The target is an HTH marR-type domain-containing protein from Flavonifractor.

Target sequence: MDDAVFLEKLRRYYALWREDNEIYGEWAQARGFSYFELMVLSSLAEGGRTQRDICDQWSMSKQTVHSILRQFQARGWVTLETRPEDRRSKTVRLTAAGEAAALPLHREIIDHERRVWEALGEDTVDTLMTIQARYIRTFREVQA

Starting minibinder: GMAEDYARLVERYQRTGEVALEAFRAFMARHFPGGPDAGLREFAFFQLEEENEFAMSATPEEVRAYYAAARHLSDLFFEWLAEDLARRKQ

The two are predicted to dock like this:
Amino acid sequence: MDDAVFLEKLRRYYALWREDNEIYGEWAQARGFSYFELMVLSSLAEGGRTQRDICDQWSMSKQTVHSILRQFQARGWVTLETRPEDRRSKTVRLTAAGEAAALPLHREIIDHERRVWEALGEDTVDTLMTIQARYIRTFREVQA
Amino acid sequence: GMAEDYARLVERYQRTGEVALEAFRAFMARHFPGGPDAGLREFAFFQLEEENEFAMSATPEEVRAYYAAARHLSDLFFEWLAEDLARRKQ
């Protein structure tokens, strides 16, 4: 592949990745949250998690997750509980107030995504998933 | 540090509509000394984290303006990368 052609495709690939994050960021901001806050609340809406589980689920840094959880704790939305059998492990749970904030938000983003996928159509969604899976497999198979 | 230097580039774009490529290269040389090949993914993830941190205390309008600045700086990154590759091939 010619360098100029490769660089233009690479630029567009990163631009699309950026735009994908920005649409979720704009959606969250309209509701008073950053994108990363939305991700953490969505994870907790599905049940108690360790801080490590949240970091691993979204590939987020420990510092970012810790900062968000401290803010949520100050708002009374989460508790962090050290486990008696493993003091390195802290379980994060939503309080009743946290559930009141997180569950409607989580449902709303899932409903929005559902409407997007319905508008794209099932065949288009299947093609998207197929191409993404091929990229991931190809990335792993290419030798360093 | 790097977050403060980056914020100054964002503010410059928001104020004037432009950041000179030379100013951007100076930022990259200071904070991503391995050059554009090594810095591509690191800079992209750095921008995402900065945008999210900014958004935690910003209005929707401020976030949209921030995204516009970030897109401009990403375009400057790819101009820098293209110039670097051209220089290496002579």

All structures and effects described here are predictions from modelling, and none has been checked by experiment.

With L40->S and T59->Q in place, predicted binding is far weaker than for the starting design, which remains the running best. The binder's L40 rests against target L10 and Y14, while T59, in a loop, only grazes target Q29. The mutant cannot be placed reliably on the target. Losing leucine's hydrophobic surface is the likelier cause, although the two edits are not tested separately.

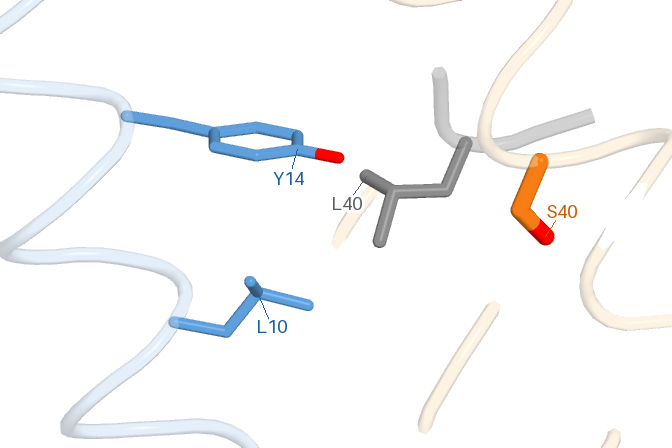
L40->S beside target L10 and Y14, with the old side chain in gray, the new one in orange and target residues in blue. Only one of the repeated predictions is pictured each time, with dashes for its possible hydrogen bonds; the text goes by what most predictions agree on, which may be fewer bonds.

The pair E49->D and A55->V is worth a look, because it impairs predicted binding. The shorter D49 keeps a faint contact with target F36 but no longer reaches S61 or T64. V55 leans on target Q29, where alanine lay against S34. The binder's N52 also loses its hydrogen bond to the target's F36 backbone, and L40 leaves target L10, suggesting a shift in how their helix sits. Neither edit is kept.

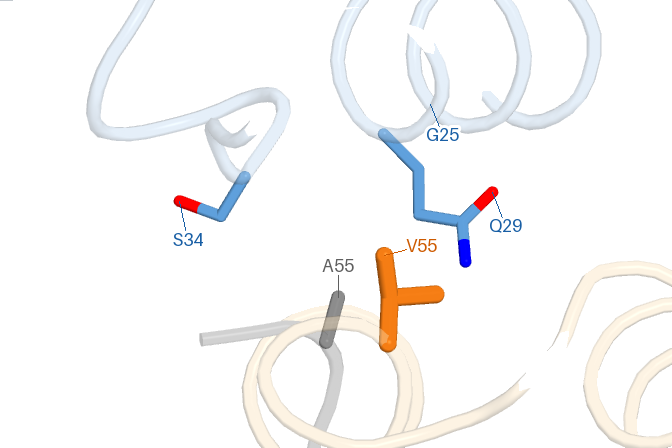
A55->V with target G25, Q29 and S34.

Under T59->Y and F78->E, the predicted affinity moves sharply downward, and no trustworthy complex emerges. The binder's F78 normally lies across target L10, R11 and Y14. Although glutamate could in principle pair with that arginine, it brings a charge to a largely hydrophobic patch, which probably matters more than the edit at the peripheral position 59.

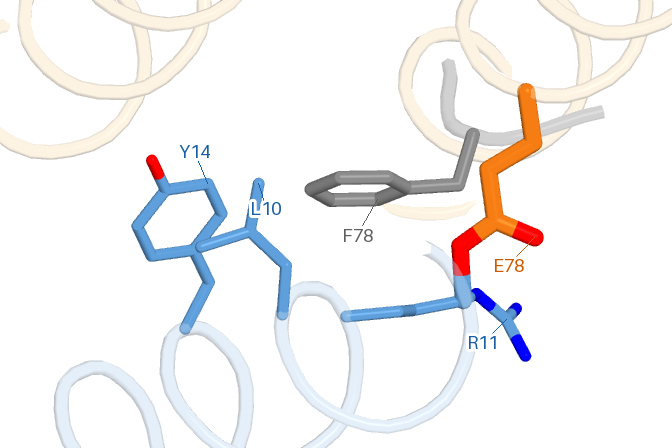
F78->E with target L10, R11 and Y14.

The A70->S, L81->F mutant is a keeper: it is predicted to bind the target better and becomes the running best. Binder position 70 only brushes target R18, before and after. Position 81 keeps target L7 as its partner, and the larger ring may cover that leucine more fully. With the partners unchanged, however, the contacts do not reveal which edit helps.

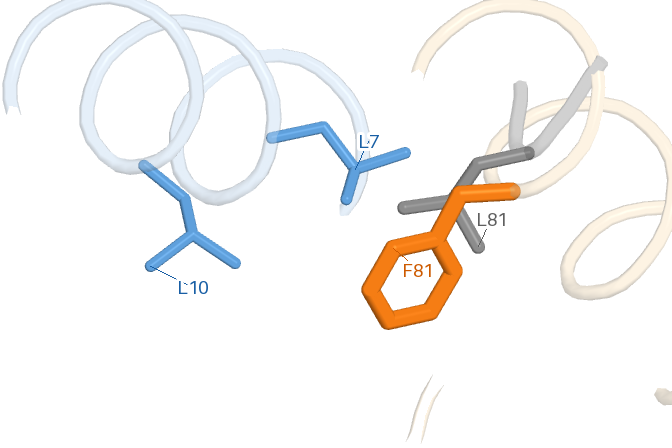
L81->F with target L7 and L10.

With M2->L and Y67->R in place, predicted binding is weaker than for the running best. Binder position 2 has no lasting contact with the target either way. Y67 lies against target E22 and E26, and arginine stays on E22 while forming a salt bridge with E26. Yet the binder's L48 and N52 lose contacts with target F36, and A55 loses a backbone hydrogen bond to Q29. The new charge pair apparently fails to compensate, so tyrosine stays.

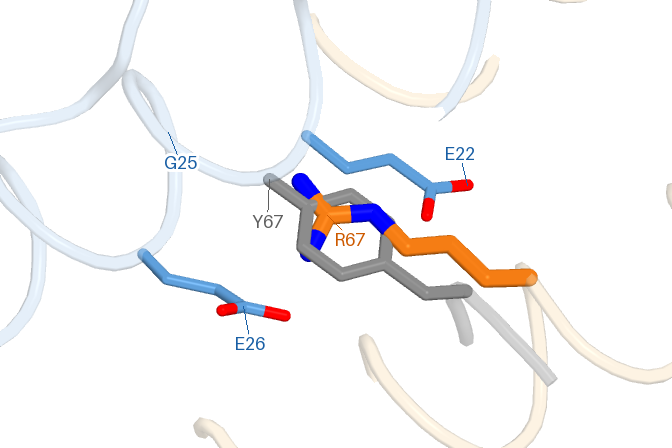
Y67->R with target E22, G25 and E26.

M56->R with K89->R deserves a look, because it improves predicted binding. In the running best, M56 simply touches target I68. Arginine keeps that contact and adds a salt bridge to target E37 and hydrogen bonds to S67 and Q71, its long stem and charged tip suiting this mixed surface. R89 preserves lysine's salt bridge with target D3, so position 56 is the more plausible source of the gain. Both edits join the running best.

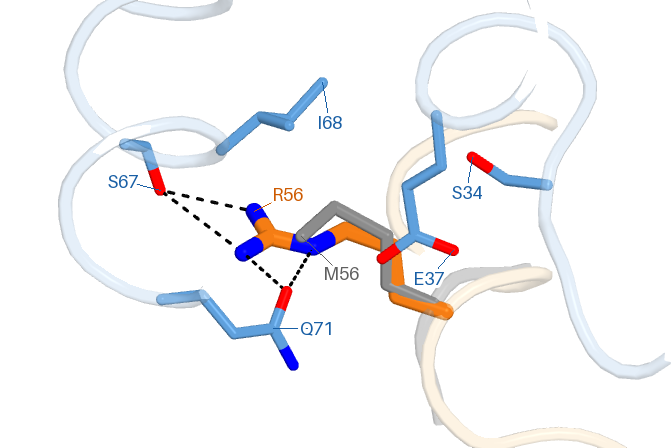
M56->R with target S34, E37, S67, I68 and Q71.

Under L40->Q and F78->L, the computed affinity falls steeply, and the binder's placement becomes uncertain. Both original side chains contact target L10 and Y14, with F78 also reaching L7 and R11. Making one polar and the other smaller probably strips too much cover from the same patch.

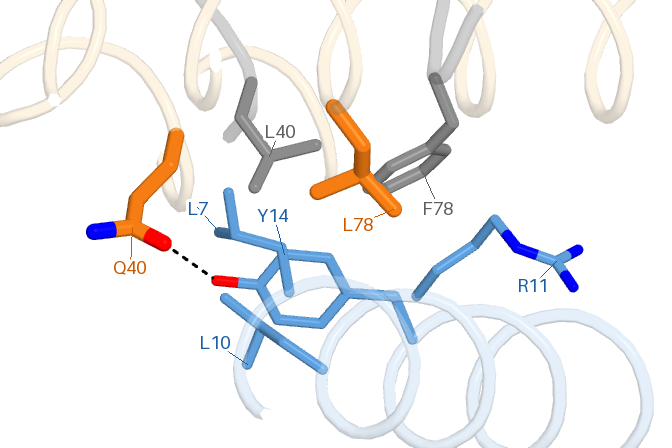
F78->L and L40->Q with target L7, L10, R11 and Y14.

The R41->F, E49->K mutant is one to drop, as it is predicted to bind far worse. F41 settles against target Y14, which arginine hardly reached. K49, though, gives up glutamate's hydrogen bond to target T64 and finds no stable partner. The charge reversal may be responsible, but these modest contact changes do not fully explain so large a loss.

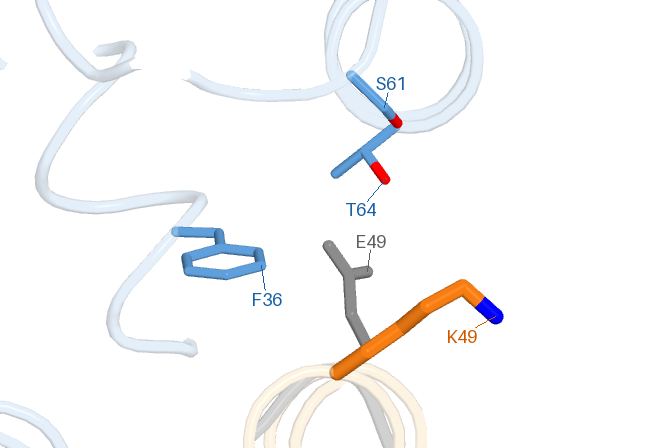
E49->K with target F36, S61 and T64.

With L40->F and P60->M in place, predicted binding is about the same as for the running best, which stands. F40 holds on to target Y14 but loses L10. M60 extends proline's contact with target Q29 to E26 and A30, while the binder's Y67 loses E26 and its D75 gains a salt bridge to target R11. Gains and losses may cancel. Alongside the serine and glutamine mutants, this suggests that position 40 needs a hydrophobic side chain, though not necessarily leucine.

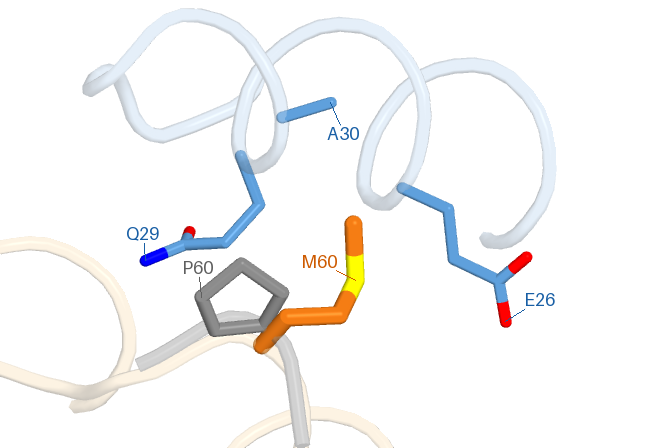
P60->M with target E26, Q29 and A30.

N52->Q with Y67->H merits attention, because it severely impairs predicted binding. The binder's N52 hydrogen-bonds to the backbone of target Y35 and F36. Glutamine, one carbon longer, touches both residues but bonds to neither, so reach seems to be critical. H67 retains tyrosine's partners and adds a hydrogen bond to target E26. Despite some new contacts elsewhere, the binder's Q47 and E51 also lose their hold on target R18. Both edits are discarded.

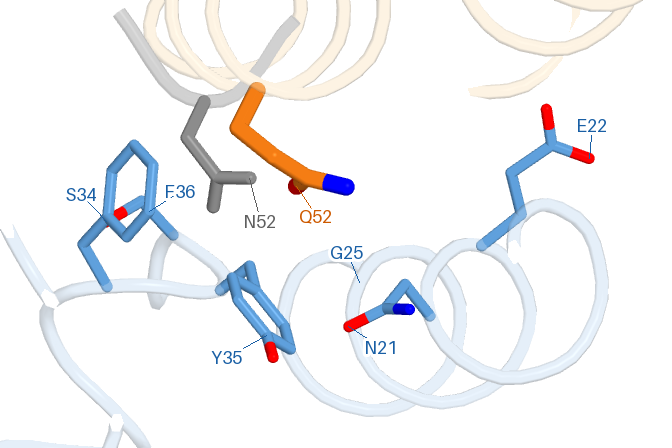
N52->Q with target N21, E22, G25, S34, Y35 and F36.

Under L48->F and S70->V, the predicted affinity does not move appreciably, and the running best is unchanged. F48 keeps leucine's contacts with target W17, N21 and F36 and adds Y35, while V70 stays at the fringe of target R18. The site evidently has room for a ring, but any benefit may be offset by the lost bonds from binder Q47 and E51 to R18.

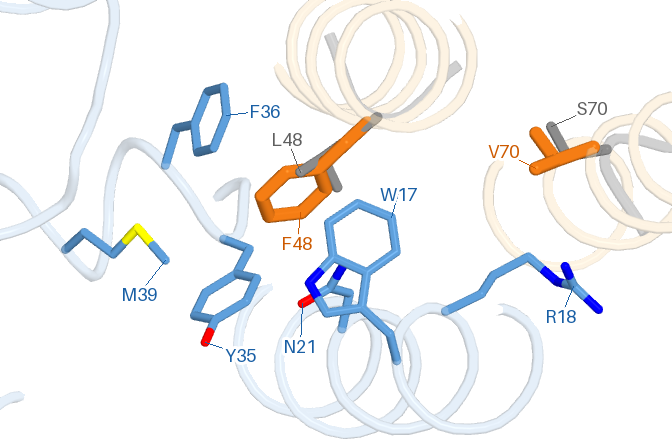
L48->F and S70->V with target W17, R18, N21, Y35, F36 and M39.

The L48->N, F78->D mutant is a drop, with far worse predicted binding and no dependable bound arrangement. L48 had nestled among target W17, N21 and F36, and F78 had spanned L7, L10, R11 and Y14. Short polar side chains are poor substitutes on either surface, so either edit could account for the loss.

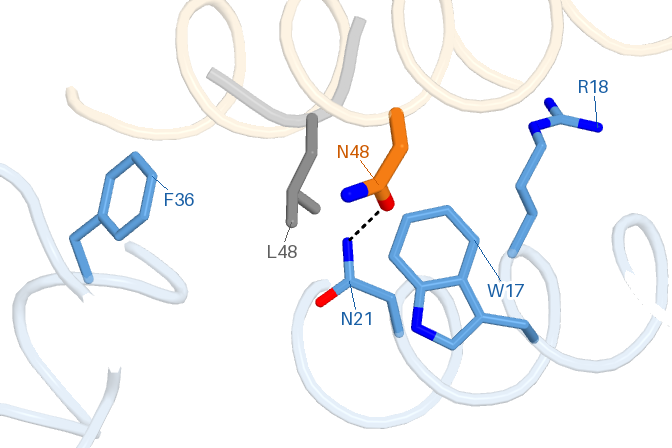
L48->N with target W17, R18, N21 and F36.

With L48->Q and R64->V in place, predicted binding is much weaker than for the running best. Q48 still meets target W17 and F36 and even hydrogen-bonds to N21, but burying an amide between aromatic rings is probably costly. V64 forfeits arginine's salt bridge with target E26. Binder Q47 and E51 again release target R18, although that also happens with F48 at no net cost. Neither edit is retained.

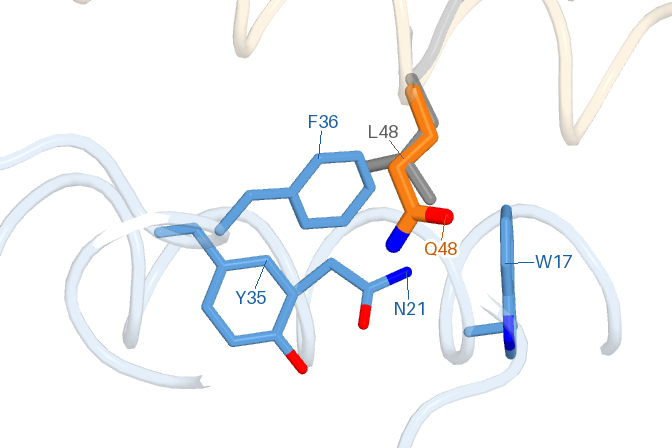
L48->Q with target W17, N21, Y35 and F36.

R56->M with Y67->R is worth examining, because it greatly impairs predicted binding. The restored methionine lies against target S34, abandoning E37, S67, I68 and Q71. R67 again forms a salt bridge to target E26, and again the binder's N52 loses backbone bonding, here to both target Y35 and F36. The drop exceeds that of the earlier R67 mutant, consistent with an added cost for removing R56.

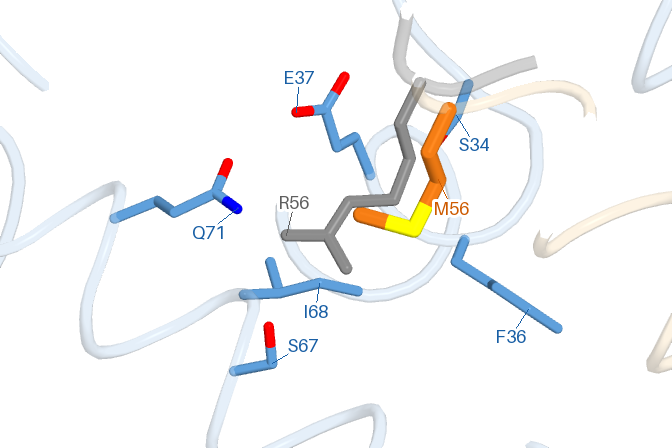
R56->M with target S34, F36, E37, S67, I68 and Q71.

Under R56->T and F81->I, the modelled affinity moves far downward. Threonine is too short to reach arginine's partners and only skims target S34, which the binder's A55 no longer contacts. I81 still touches target L7. The lost polar network at position 56 is the more obvious explanation, though removing the ring at 81 may contribute.

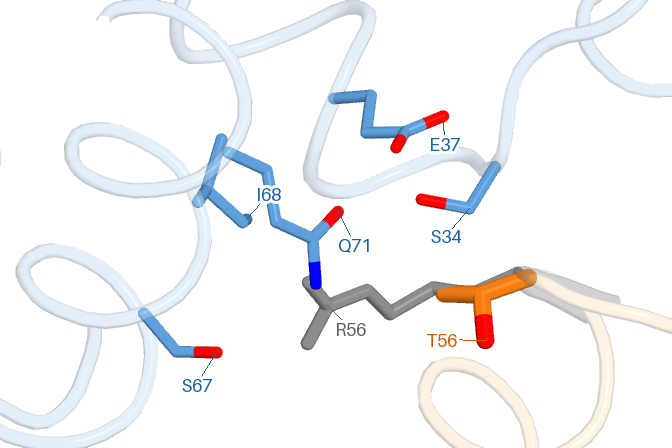
R56->T with target S34, E37, S67, I68 and Q71.

The A55->S, A82->L mutant is another drop, predicted to bind the target worse. S55 exchanges alanine's contact with target S34 for a backbone hydrogen bond to Q29, and binder N52 bonds to target S34 in place of the Y35 backbone. L82 gains contact with target A4 and L7, yet this is not enough. As with valine, a larger residue at 55 may disturb the fit of N52.

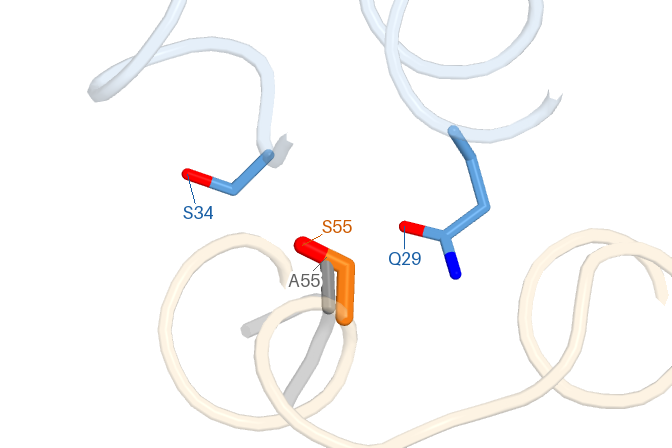
A55->S with target Q29 and S34.

With F45->Y and R71->Q in place, predicted binding is weaker than for the running best. Y45 sits against target W17 just as phenylalanine does. The binder's Q71 loses arginine's salt bridge to target E22 and makes only glancing contact with R18 and E19, while binder Q47 and E51 detach from R18. Losing the charge pair is the likelier cause, and new contacts elsewhere do not make up for it.

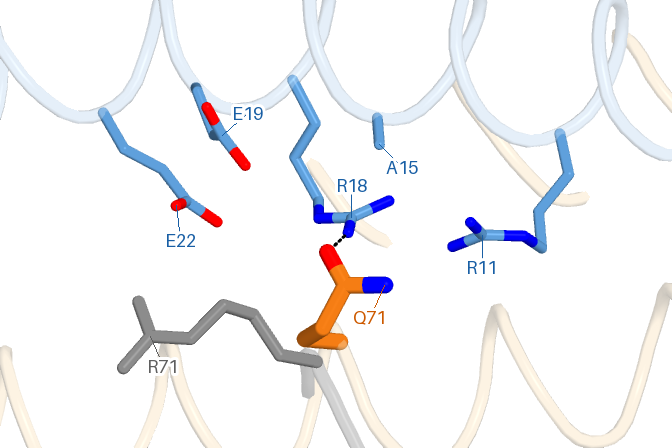
R71->Q with target R11, A15, R18, E19 and E22.

The overall best design carries M56->R, A70->S, L81->F and K89->R. It is predicted to bind far better than the starting design, with a confidently modelled interface.

Final sequence: GMAEDYARLVERYQRTGEVALEAFRAFMARHFPGGPDAGLREFAFFQLEEENEFARSATPEEVRAYYAASRHLSDLFFEWFAEDLARRRQ

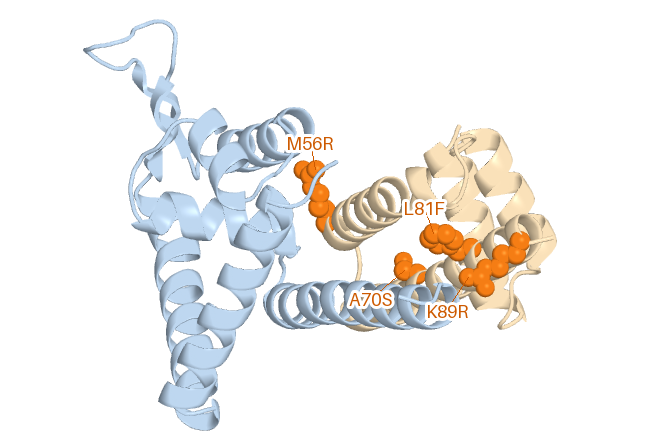
The whole final complex, with the target in pale blue, the binder in pale orange and side chains that differ from the start as orange spheres.

Because the edits come in pairs, preferences at single positions remain inferences. The predictions favor a binder whose third and fourth helices cover the target's hydrophobic surfaces. Binder L40, F78, F81 and L85 serve the patch around target L7, L10 and Y14, while A44, F45 and L48 gather around W17. Phenylalanine appears tolerable at 40 and 48, but every mutant with a polar residue at 40, 48 or 78 fares far worse.

Around this core, the predictions favor polar side chains of the right length and charge. These are binder N52 for the target's Y35 and F36 backbone, E49 for T64, Q47 and E51 for R18, and R56 for E37, S67 and Q71. Arginines at binder positions 64, 71 and 89 pair with target E26, E22 and D3. Position 55 seems best left as alanine and 67 as tyrosine. The models argue against shortening R56, lengthening N52, reversing the charge at 49, or buying a new contact at the expense of those around target F36.